# Designing a minibinder against the ribonuclease P protein component

The target was the ribonuclease P protein component from Alphaproteobacteria.

Target sequence: MKIIPSRAGFLAARSKGEKALARGLVIQAVTRDSDEWRIGLTATKKIGNAVTRNRARRRMRALARDHLSPLAKNGMDYVLIARHDTATANWQDMAKGLQKAIRYLHRTIANGTNPNVKPDAKPNIKPIADSQSQDQS

Starting binder sequence: DEEYDEEEEEYFDKLIKSIDALEKVAKKVGEEGEDFLQELISELRKEAEDPDEWFAAIELIGSNDYKDFEEFAKAANAVIKILKKKKKKKQ

This is the structural model for those sequences.
Amino acid sequence: MKIIPSRAGFLAARSKGEKALARGLVIQAVTRDSDEWRIGLTATKKIGNAVTRNRARRRMRALARDHLSPLAKNGMDYVLIARHDTATANWQDMAKGLQKAIRYLHRTIANGTNPNVKPDAKPNIKPIADSQSQDQS
Amino acid sequence: DEEYDEEEEEYFDKLIKSIDALEKVAKKVGEEGEDFLQELISELRKEAEDPDEWFAAIELIGSNDYKDFEEFAKAANAVIKILKKKKKKKQ
Repeated sequence: MKIIPSRAGFLAARSKGEKALARGLVIQAVTRDSDEWRIGLTATKKIGNAVTRNRARRRMRALARDHLSPLAKNGMDYVLIARHDTATANWQDMAKGLQKAIRYLHRTIANGTNPNVKPDAKPNIKPIADSQSQDQS
Repeated sequence: DEEYDEEEEEYFDKLIKSIDALEKVAKKVGEEGEDFLQELISELRKEAEDPDEWFAAIELIGSNDYKDFEEFAKAANAVIKILKKKKKKKQ
């Protein structure tokens, strides 16, 4: 399990990466020209004191080893971003959420990594009816 | 080499705050709201021009109360339409 070693890797995930939500986590994923995958962990001071941040990092590291690694694809950088509850959230919920989010990110990146093809897939969002009865349907 | 500068920390803080607010309202409308979150976040990102616009869109949706999933989805779709119109009006 290789670590993102530099600010440039984190900035690339931030600017170009796809993002997903999971229990206790925000996850970024971005392609990189490489035959390896890498992991970055982020726990800002806003999520808590040093004890909380260190626990969050330990939990994210374990999630990456046990649940991301089996799904990770070479040529990908992943960033796990701690949330306010990363240190305390239910472990099984975090693990299931991570796996679901990684599969989602891989699907989205495969669809959106071609700059000449705009994703036409509409989100699974039910249309909102306009209260003024806007009859443009 | 875990250290990151003030700009990166501010970015992550904004991201987490925006996501937390959106998740809170999505949970209140039930499982449909939670199941919808990933697609909503992705669509907003695709239509936003930069991270600040993306955060603002998420915070706008997350700052309102919704009685059910239908109201939540309506607000989300309205924001997506606004972002799409801004992209086209730019050029």

All structures and effects described here were computed, by predicting each complex and assessing its interface, rather than measured.

## The faces of helices 1 and 2

The first candidate changed binder Leu40 to Ile and Lys46 to Arg. Predicted binding was essentially unchanged, so the starting design stayed. Neither residue at position 40 made lasting contact with the target. Lys46 had rested against target Pro119, and Arg gave up this contact at no apparent cost.

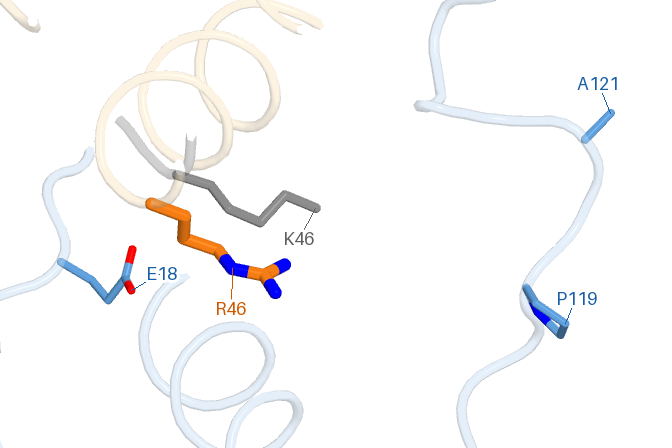
Binder Lys46 to Arg, with the old side chain in gray, the new one in orange, and target Glu18, Pro119 and Ala121 in blue. Only one of the repeated predictions is pictured each time, with dashes for its possible hydrogen bonds; a bond that most other predictions lack is treated as absent in the text.

Tyr11 to Asp, together with Glu43 to Trp, was predicted to diminish binding. Tyr11 had packed against target Arg14 and hydrogen-bonded to target Gln28, whereas Glu43 only grazed target Ala121. The candidate could not be placed reliably on the target, but losing the better-connected tyrosine seemed the likelier cause.

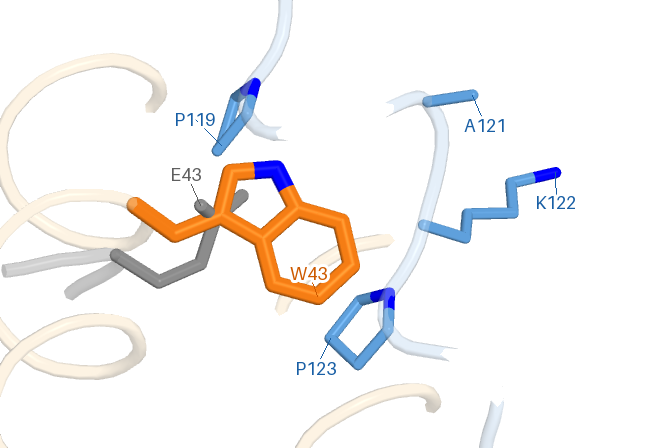
Binder Glu43 to Trp, with target Pro119, Ala121, Lys122 and Pro123.

With Ile16 to Val alone, computed binding went up, and this became the best design so far. Ile had touched target Ile81 and Arg83, while Val, one carbon smaller, kept only Arg83. The binder shifted and lost some packing elsewhere too, so the contacts did not explain the gain.

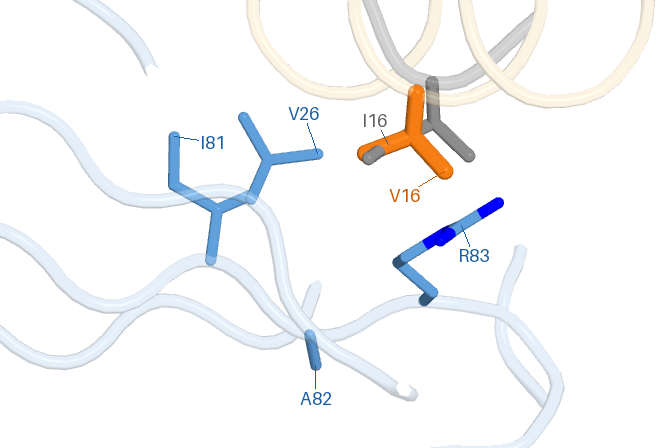
Binder Ile16 to Val near target Val26, Ile81 and Arg83, with the old binder overlaid on the new pose.

Pairing Tyr11 to Phe with Ile19 to Thr reduced predicted binding and left the binder's placement uncertain. Phe lacked the hydroxyl for bonding to target Gln28, and Thr put a small polar group where Ile had covered target Leu21 and Val26. Either could have been responsible, and neither was kept.

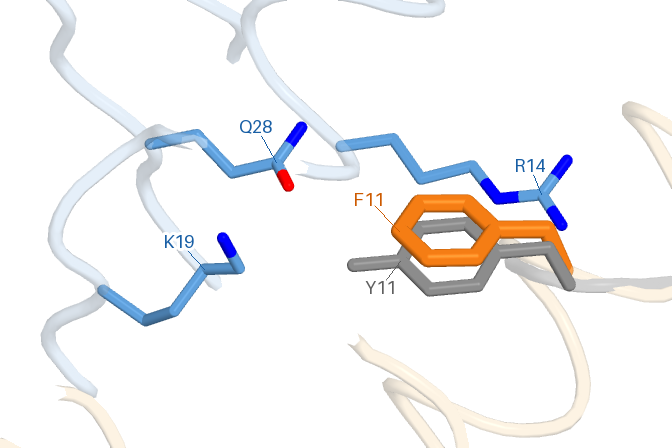
Binder Tyr11 to Phe, with target Arg14, Lys19 and Gln28.

A candidate carrying Gln38 to Asn and Ala73 to Glu was expected to be a stronger binder, and both substitutions were carried forward. The shorter amide kept the hydrogen bond to the backbone of target Leu21 and added packing on that residue, while its own backbone bonded to target Tyr104. As the binder shifted, its Ser42 met target Tyr104 and its Arg45 met target Gly17 and Glu18. Position 73 made no steady contact, which suggested a better fit at 38, although neither substitution was tried alone.

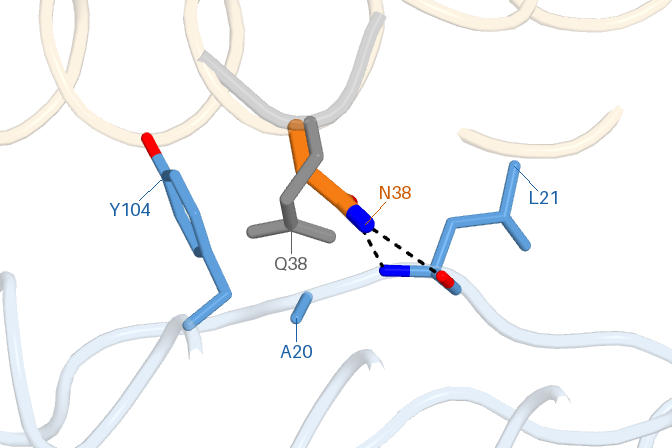
Binder Gln38 to Asn near target Ala20, Leu21 and Tyr104, with the old binder overlaid on the new pose.

After Glu9 to Ser and Glu43 to Ala, computed binding went down relative to the new best design so far. Glu9 had lain against target Thr44 and hydrogen-bonded to the backbone of target Lys45, but the short Ser hardly reached Thr44. Binder Asp5 also lost its salt bridge to target Arg7. Position 43 had no steady partner, making Ser9 the more plausible cause.

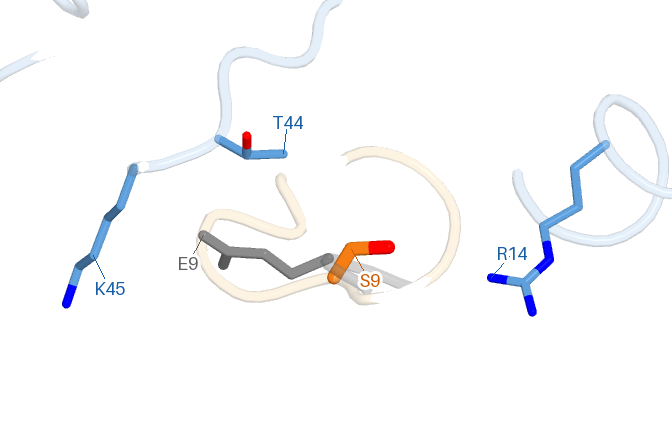
Binder Glu9 to Ser, with target Arg14, Thr44 and Lys45.

Tyr11 to Gly with Asp13 to Tyr was predicted to diminish binding sharply, and no dependable complex emerged. Gly removed the side chain that met target Arg14 and Gln28, and it tends to destabilize helices. Tyr13 replaced a small acid that had hydrogen-bonded to target Thr44 beside the positive target Lys46. Both may have contributed.

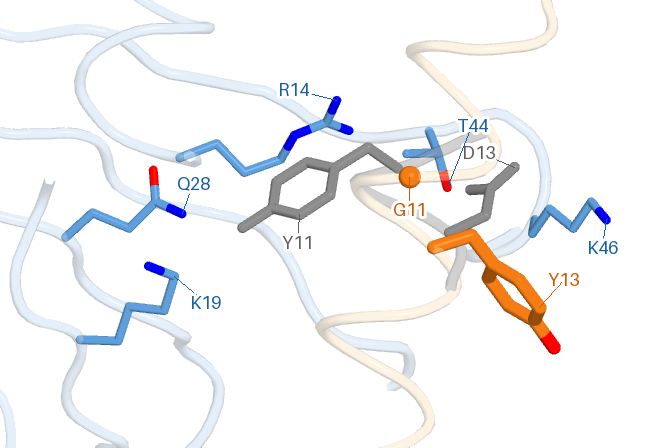
Binder Asp13 to Tyr and Tyr11 to Gly, with target Arg14, Gln28, Thr44 and Lys46.

Changing Tyr11 to Gln and Ser42 to Ile greatly reduced predicted binding, with no clear docking arrangement. Gln could form hydrogen bonds but offered no ring to target Arg14. The branched Ile may also have crowded target Tyr104, where the small Ser had fitted.

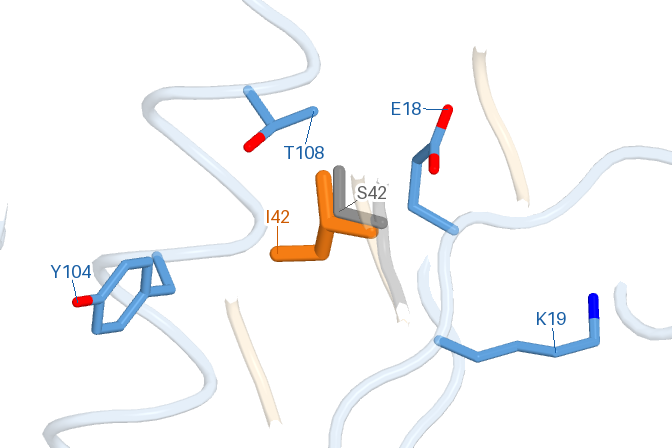
Binder Ser42 to Ile, with target Glu18, Lys19, Tyr104 and Thr108.

## The N-terminal loop and helix 2

Asp1 to Ser, Glu2 to Asn and Asp35 to Gln together left predicted binding about the same and were not adopted. Asn2 lost the salt bridge that Glu had made with target Arg57, Gln35 lost a faint contact with target Lys100, and position 1 stayed free. These acids appeared dispensable in this design.

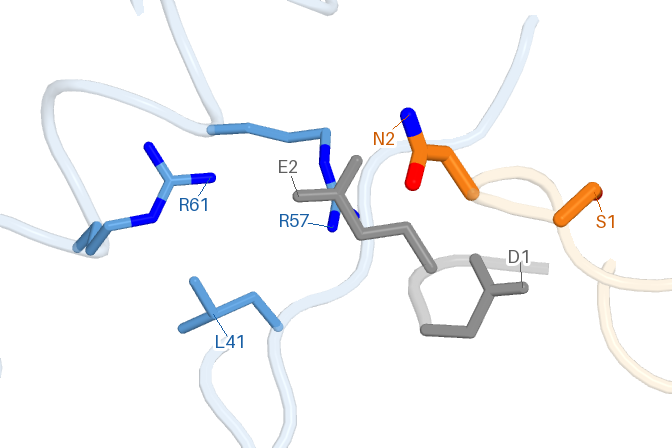
Binder Glu2 to Asn and Asp1 to Ser, with target Leu41, Arg57 and Arg61.

With Asn38 to Met and Lys81 to Tyr, the candidate was expected to be a much weaker binder, and its position on the target was unresolved. Met was longer than Asn and had no amide for the backbone of target Leu21. Binder Lys81 had no stable target contact, so suspicion fell mainly on position 38.

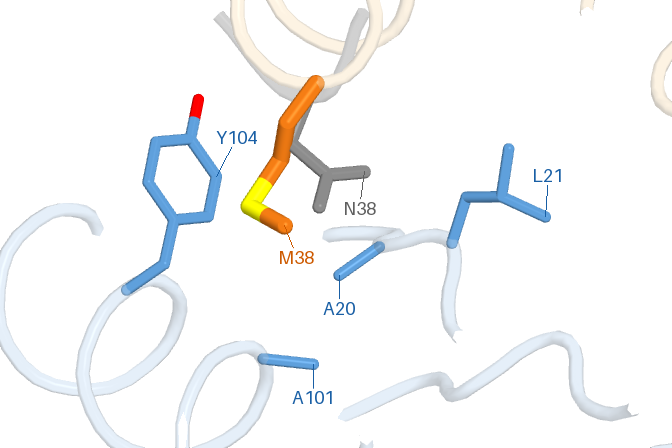
Binder Asn38 to Met, with target Ala20, Leu21, Ala101 and Tyr104.

When Tyr11 to Phe was combined with Asn38 to Phe, computed binding went down steeply. There was no trustworthy complex to inspect, but the pair removed the groups that had hydrogen-bonded to target Gln28 and Leu21. A ring at 38 may also have been too bulky beside target Ala20 and Tyr104.

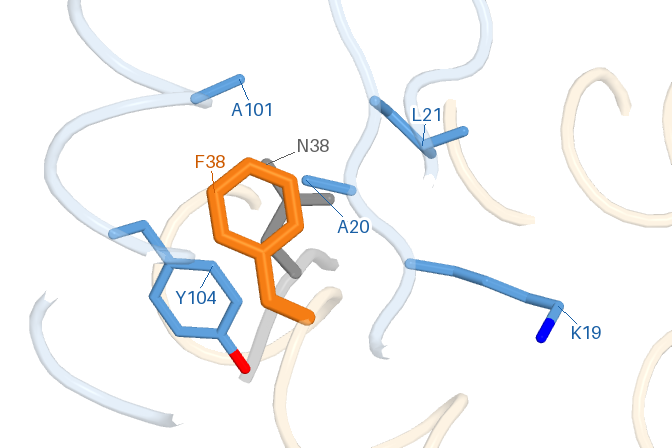
Binder Asn38 to Phe, with target Ala20, Leu21, Ala101 and Tyr104.

Tyr4 to Asp plus Asp35 to Thr reduced predicted binding. Tyr4 had leaned on target Thr42 and hydrogen-bonded to the backbone of target Ala43 and Thr44. Asp instead formed a salt bridge with target Arg7, while Thr35 no longer brushed target Lys100. The binder shifted, separating its Glu2 from target Arg57 and its Ser42 from target Tyr104. The new charge pair apparently did not repay these losses.

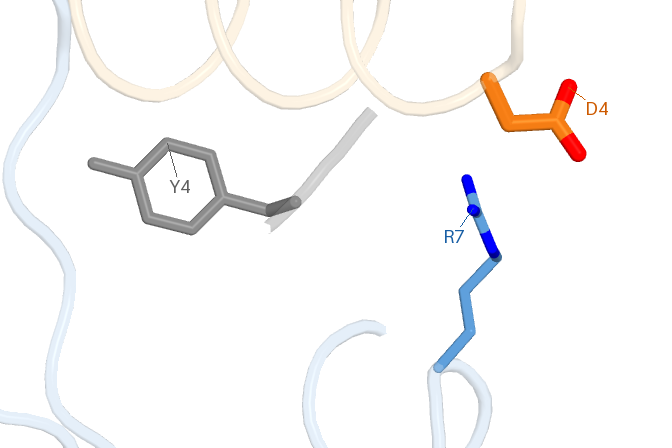
Binder Tyr4 to Asp near target Arg7, with the old binder overlaid on the new pose.

## Around the target's strands

Leu15 to Met and Glu39 to Tyr were predicted to diminish binding greatly. Leu15 had sat on target Val26, whereas Met lay against target Ile81. The backbone of Glu39 had hydrogen-bonded to target Tyr104, which Tyr39 only skimmed. Both helices had altered contacts in a shifted complex, so neither substitution could be singled out.

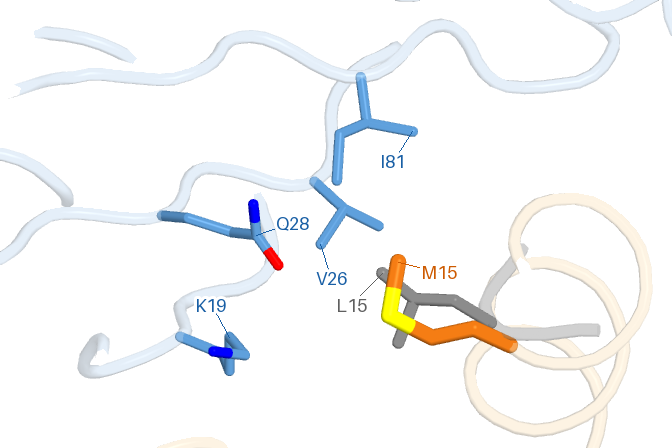
Binder Leu15 to Met, with target Lys19, Val26, Gln28 and Ile81.

For Leu37 to Lys, Glu73 to Arg and Lys81 to Met, computed binding fell a long way, and the binder found no convincing placement. Leu37 had lightly touched target Leu21, and the other two had no steady partners. These contacts explained little, though added positive charge may have suited this basic target poorly.

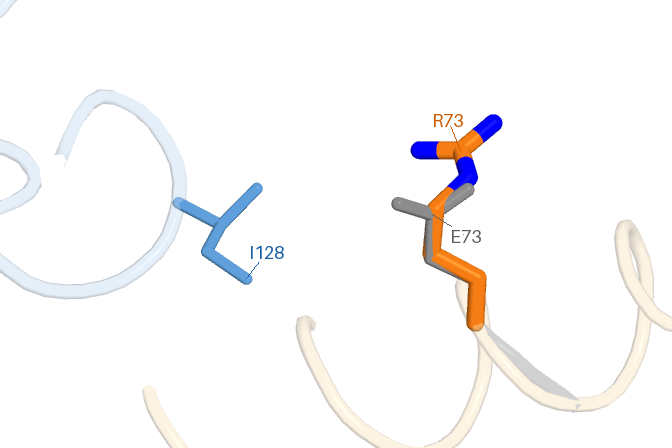
Binder Glu73 to Arg near target Ile128, with the candidate overlaid on the earlier design's pose.

Trp54 to Phe with Gly62 to Ala, both in helix 3, was predicted to boost binding and gave the best design so far. The smaller ring still rested on target Lys19, which gained a hydrogen bond from binder Tyr11, and binder Leu15 reached target Gln28. Ala62 made no lasting target contact but may have steadied its helix. The two contributions were not separated.

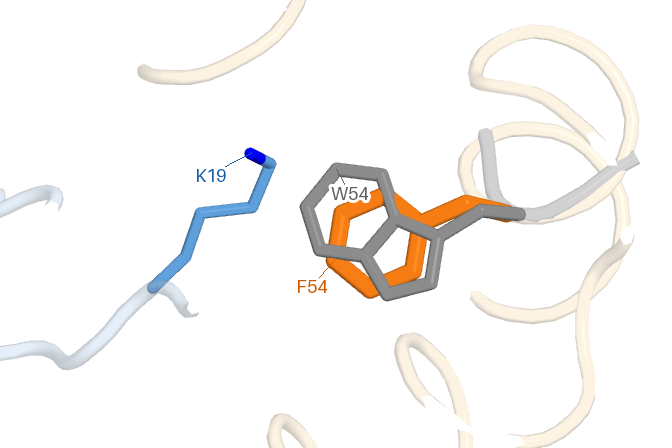
Binder Trp54 to Phe, with target Lys19.

Ile19 to Phe and Asp20 to Ser improved predicted binding, and both were kept. Phe19 retained the packing on target Leu21 and Val26 and extended to target Lys19. Ser20 replaced a salt bridge to target Arg83 with a hydrogen bond. Wider coverage of the strands by the ring was a plausible reason, though Ser may have shared the credit.

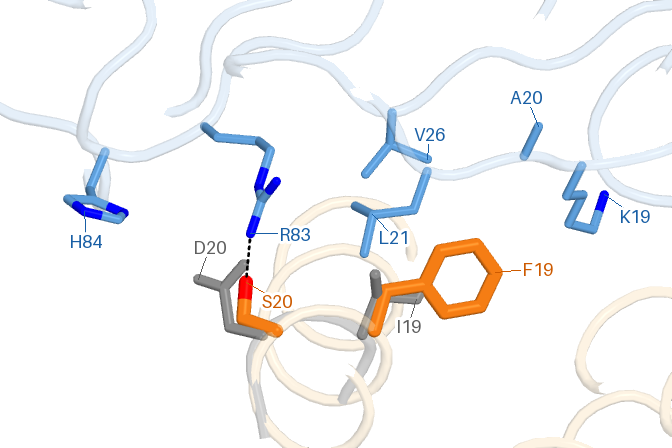
Binder Ile19 to Phe and Asp20 to Ser, with target Lys19, Leu21, Val26 and Arg83.

With Phe12 to Tyr, Lys17 to Glu and Glu43 to Arg, computed binding went up, and all three joined the best design so far. Tyr12 covered target Thr42, Thr44 and Ile81 as Phe had, and Arg43 just brushed target Lys118. Glu17 formed a salt bridge with target Lys46, where the binder's lysine had made no steady contact. That charge match was the clearest new interaction, but it was not tested alone.

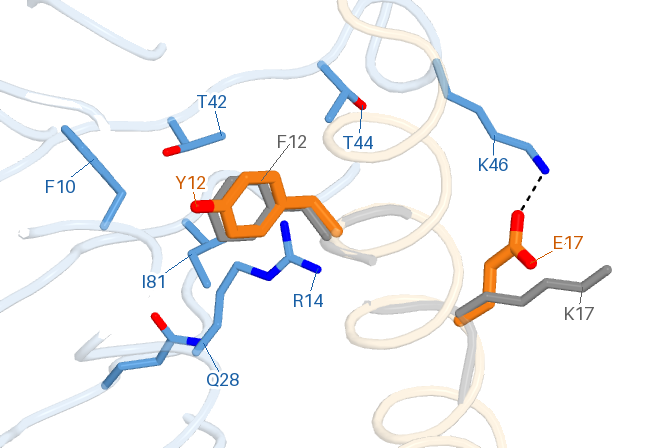
Binder Phe12 to Tyr and Lys17 to Glu, with target Thr42, Thr44, Lys46 and Ile81.

## Helix 2 beside target Lys100 and Tyr104

Asp35 to Glu left predicted binding effectively unchanged, so Asp stayed. Both acids formed a salt bridge with target Lys100, whose flexible side chain presumably accommodated either length.

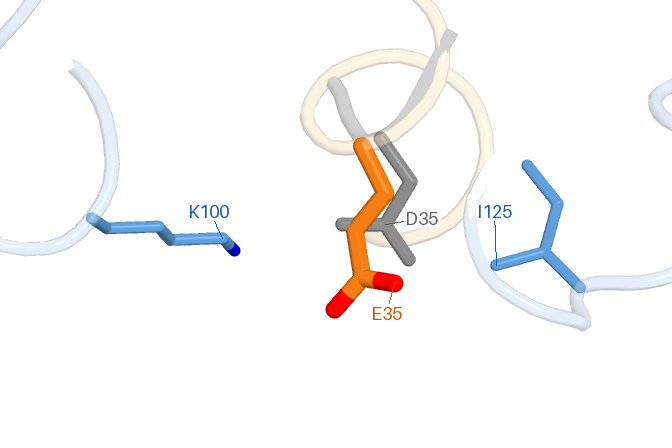
Binder Asp35 to Glu, with target Lys100 and Ile125.

Asn38 to Lys alone was expected to give a far weaker binder. Lys kept the contacts with target Tyr104 but lost the packing on target Ala20 and the hydrogen bond to the backbone of target Leu21. Binder Asp35, Leu37 and Arg45 also lost contacts. Together with the Gln, Met and Phe candidates, this suggested that the site preferred a short amide.

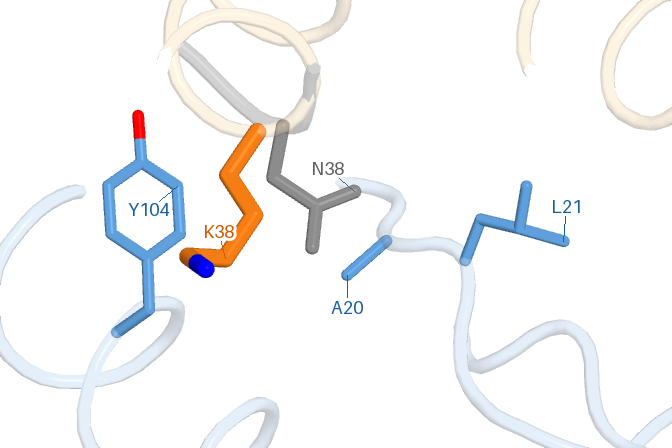
Binder Asn38 to Lys, with target Ala20, Leu21 and Tyr104.

## The interface as a whole

The best design overall carried Phe12 to Tyr, Ile16 to Val, Lys17 to Glu, Ile19 to Phe, Asp20 to Ser, Gln38 to Asn, Glu43 to Arg, Trp54 to Phe, Gly62 to Ala and Ala73 to Glu. Its predicted binding was much improved over the start, and its interface was modelled with confidence.

Final binder sequence: DEEYDEEEEEYYDKLVESFSALEKVAKKVGEEGEDFLNELISRLRKEAEDPDEFFAAIELIASNDYKDFEEFEKAANAVIKILKKKKKKKQ

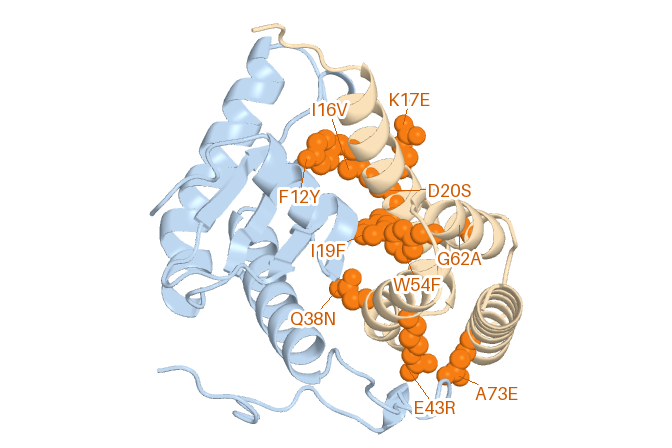
The whole final complex, with the target in pale blue, the binder in pale orange and side chains that differ from the start as orange spheres.

On binder helix 1, the predictions favored aromatic and nonpolar side chains against the target's strands: Tyr12 on target Thr42, Thr44 and Ile81, Leu15 on target Val26, and Phe19 across target Lys19, Leu21 and Val26. They preferred the smaller Val at 16. Tyr11 supplied both a ring and a hydroxyl, and every candidate that replaced it had lower predicted binding, although each carried a second substitution.

On helix 2, the predictions favored a short amide at 38, bonded to the backbone of target Leu21 and tucked against target Tyr104. Around these sites they favored acids near the target's basic residues, such as binder Glu9, Asp13 and Glu17 along target Thr44 to Lys46. The acids at binder positions 1, 2 and 35 seemed to matter less.

The clearest substitution to avoid was Lys at 38. With less certainty, because the changes came in combination, the predictions also disfavored large nonpolar residues at 38, shortening Glu9, replacing Tyr11 or Leu15, and trading the packing and hydrogen bonds of Tyr4 for a salt bridge.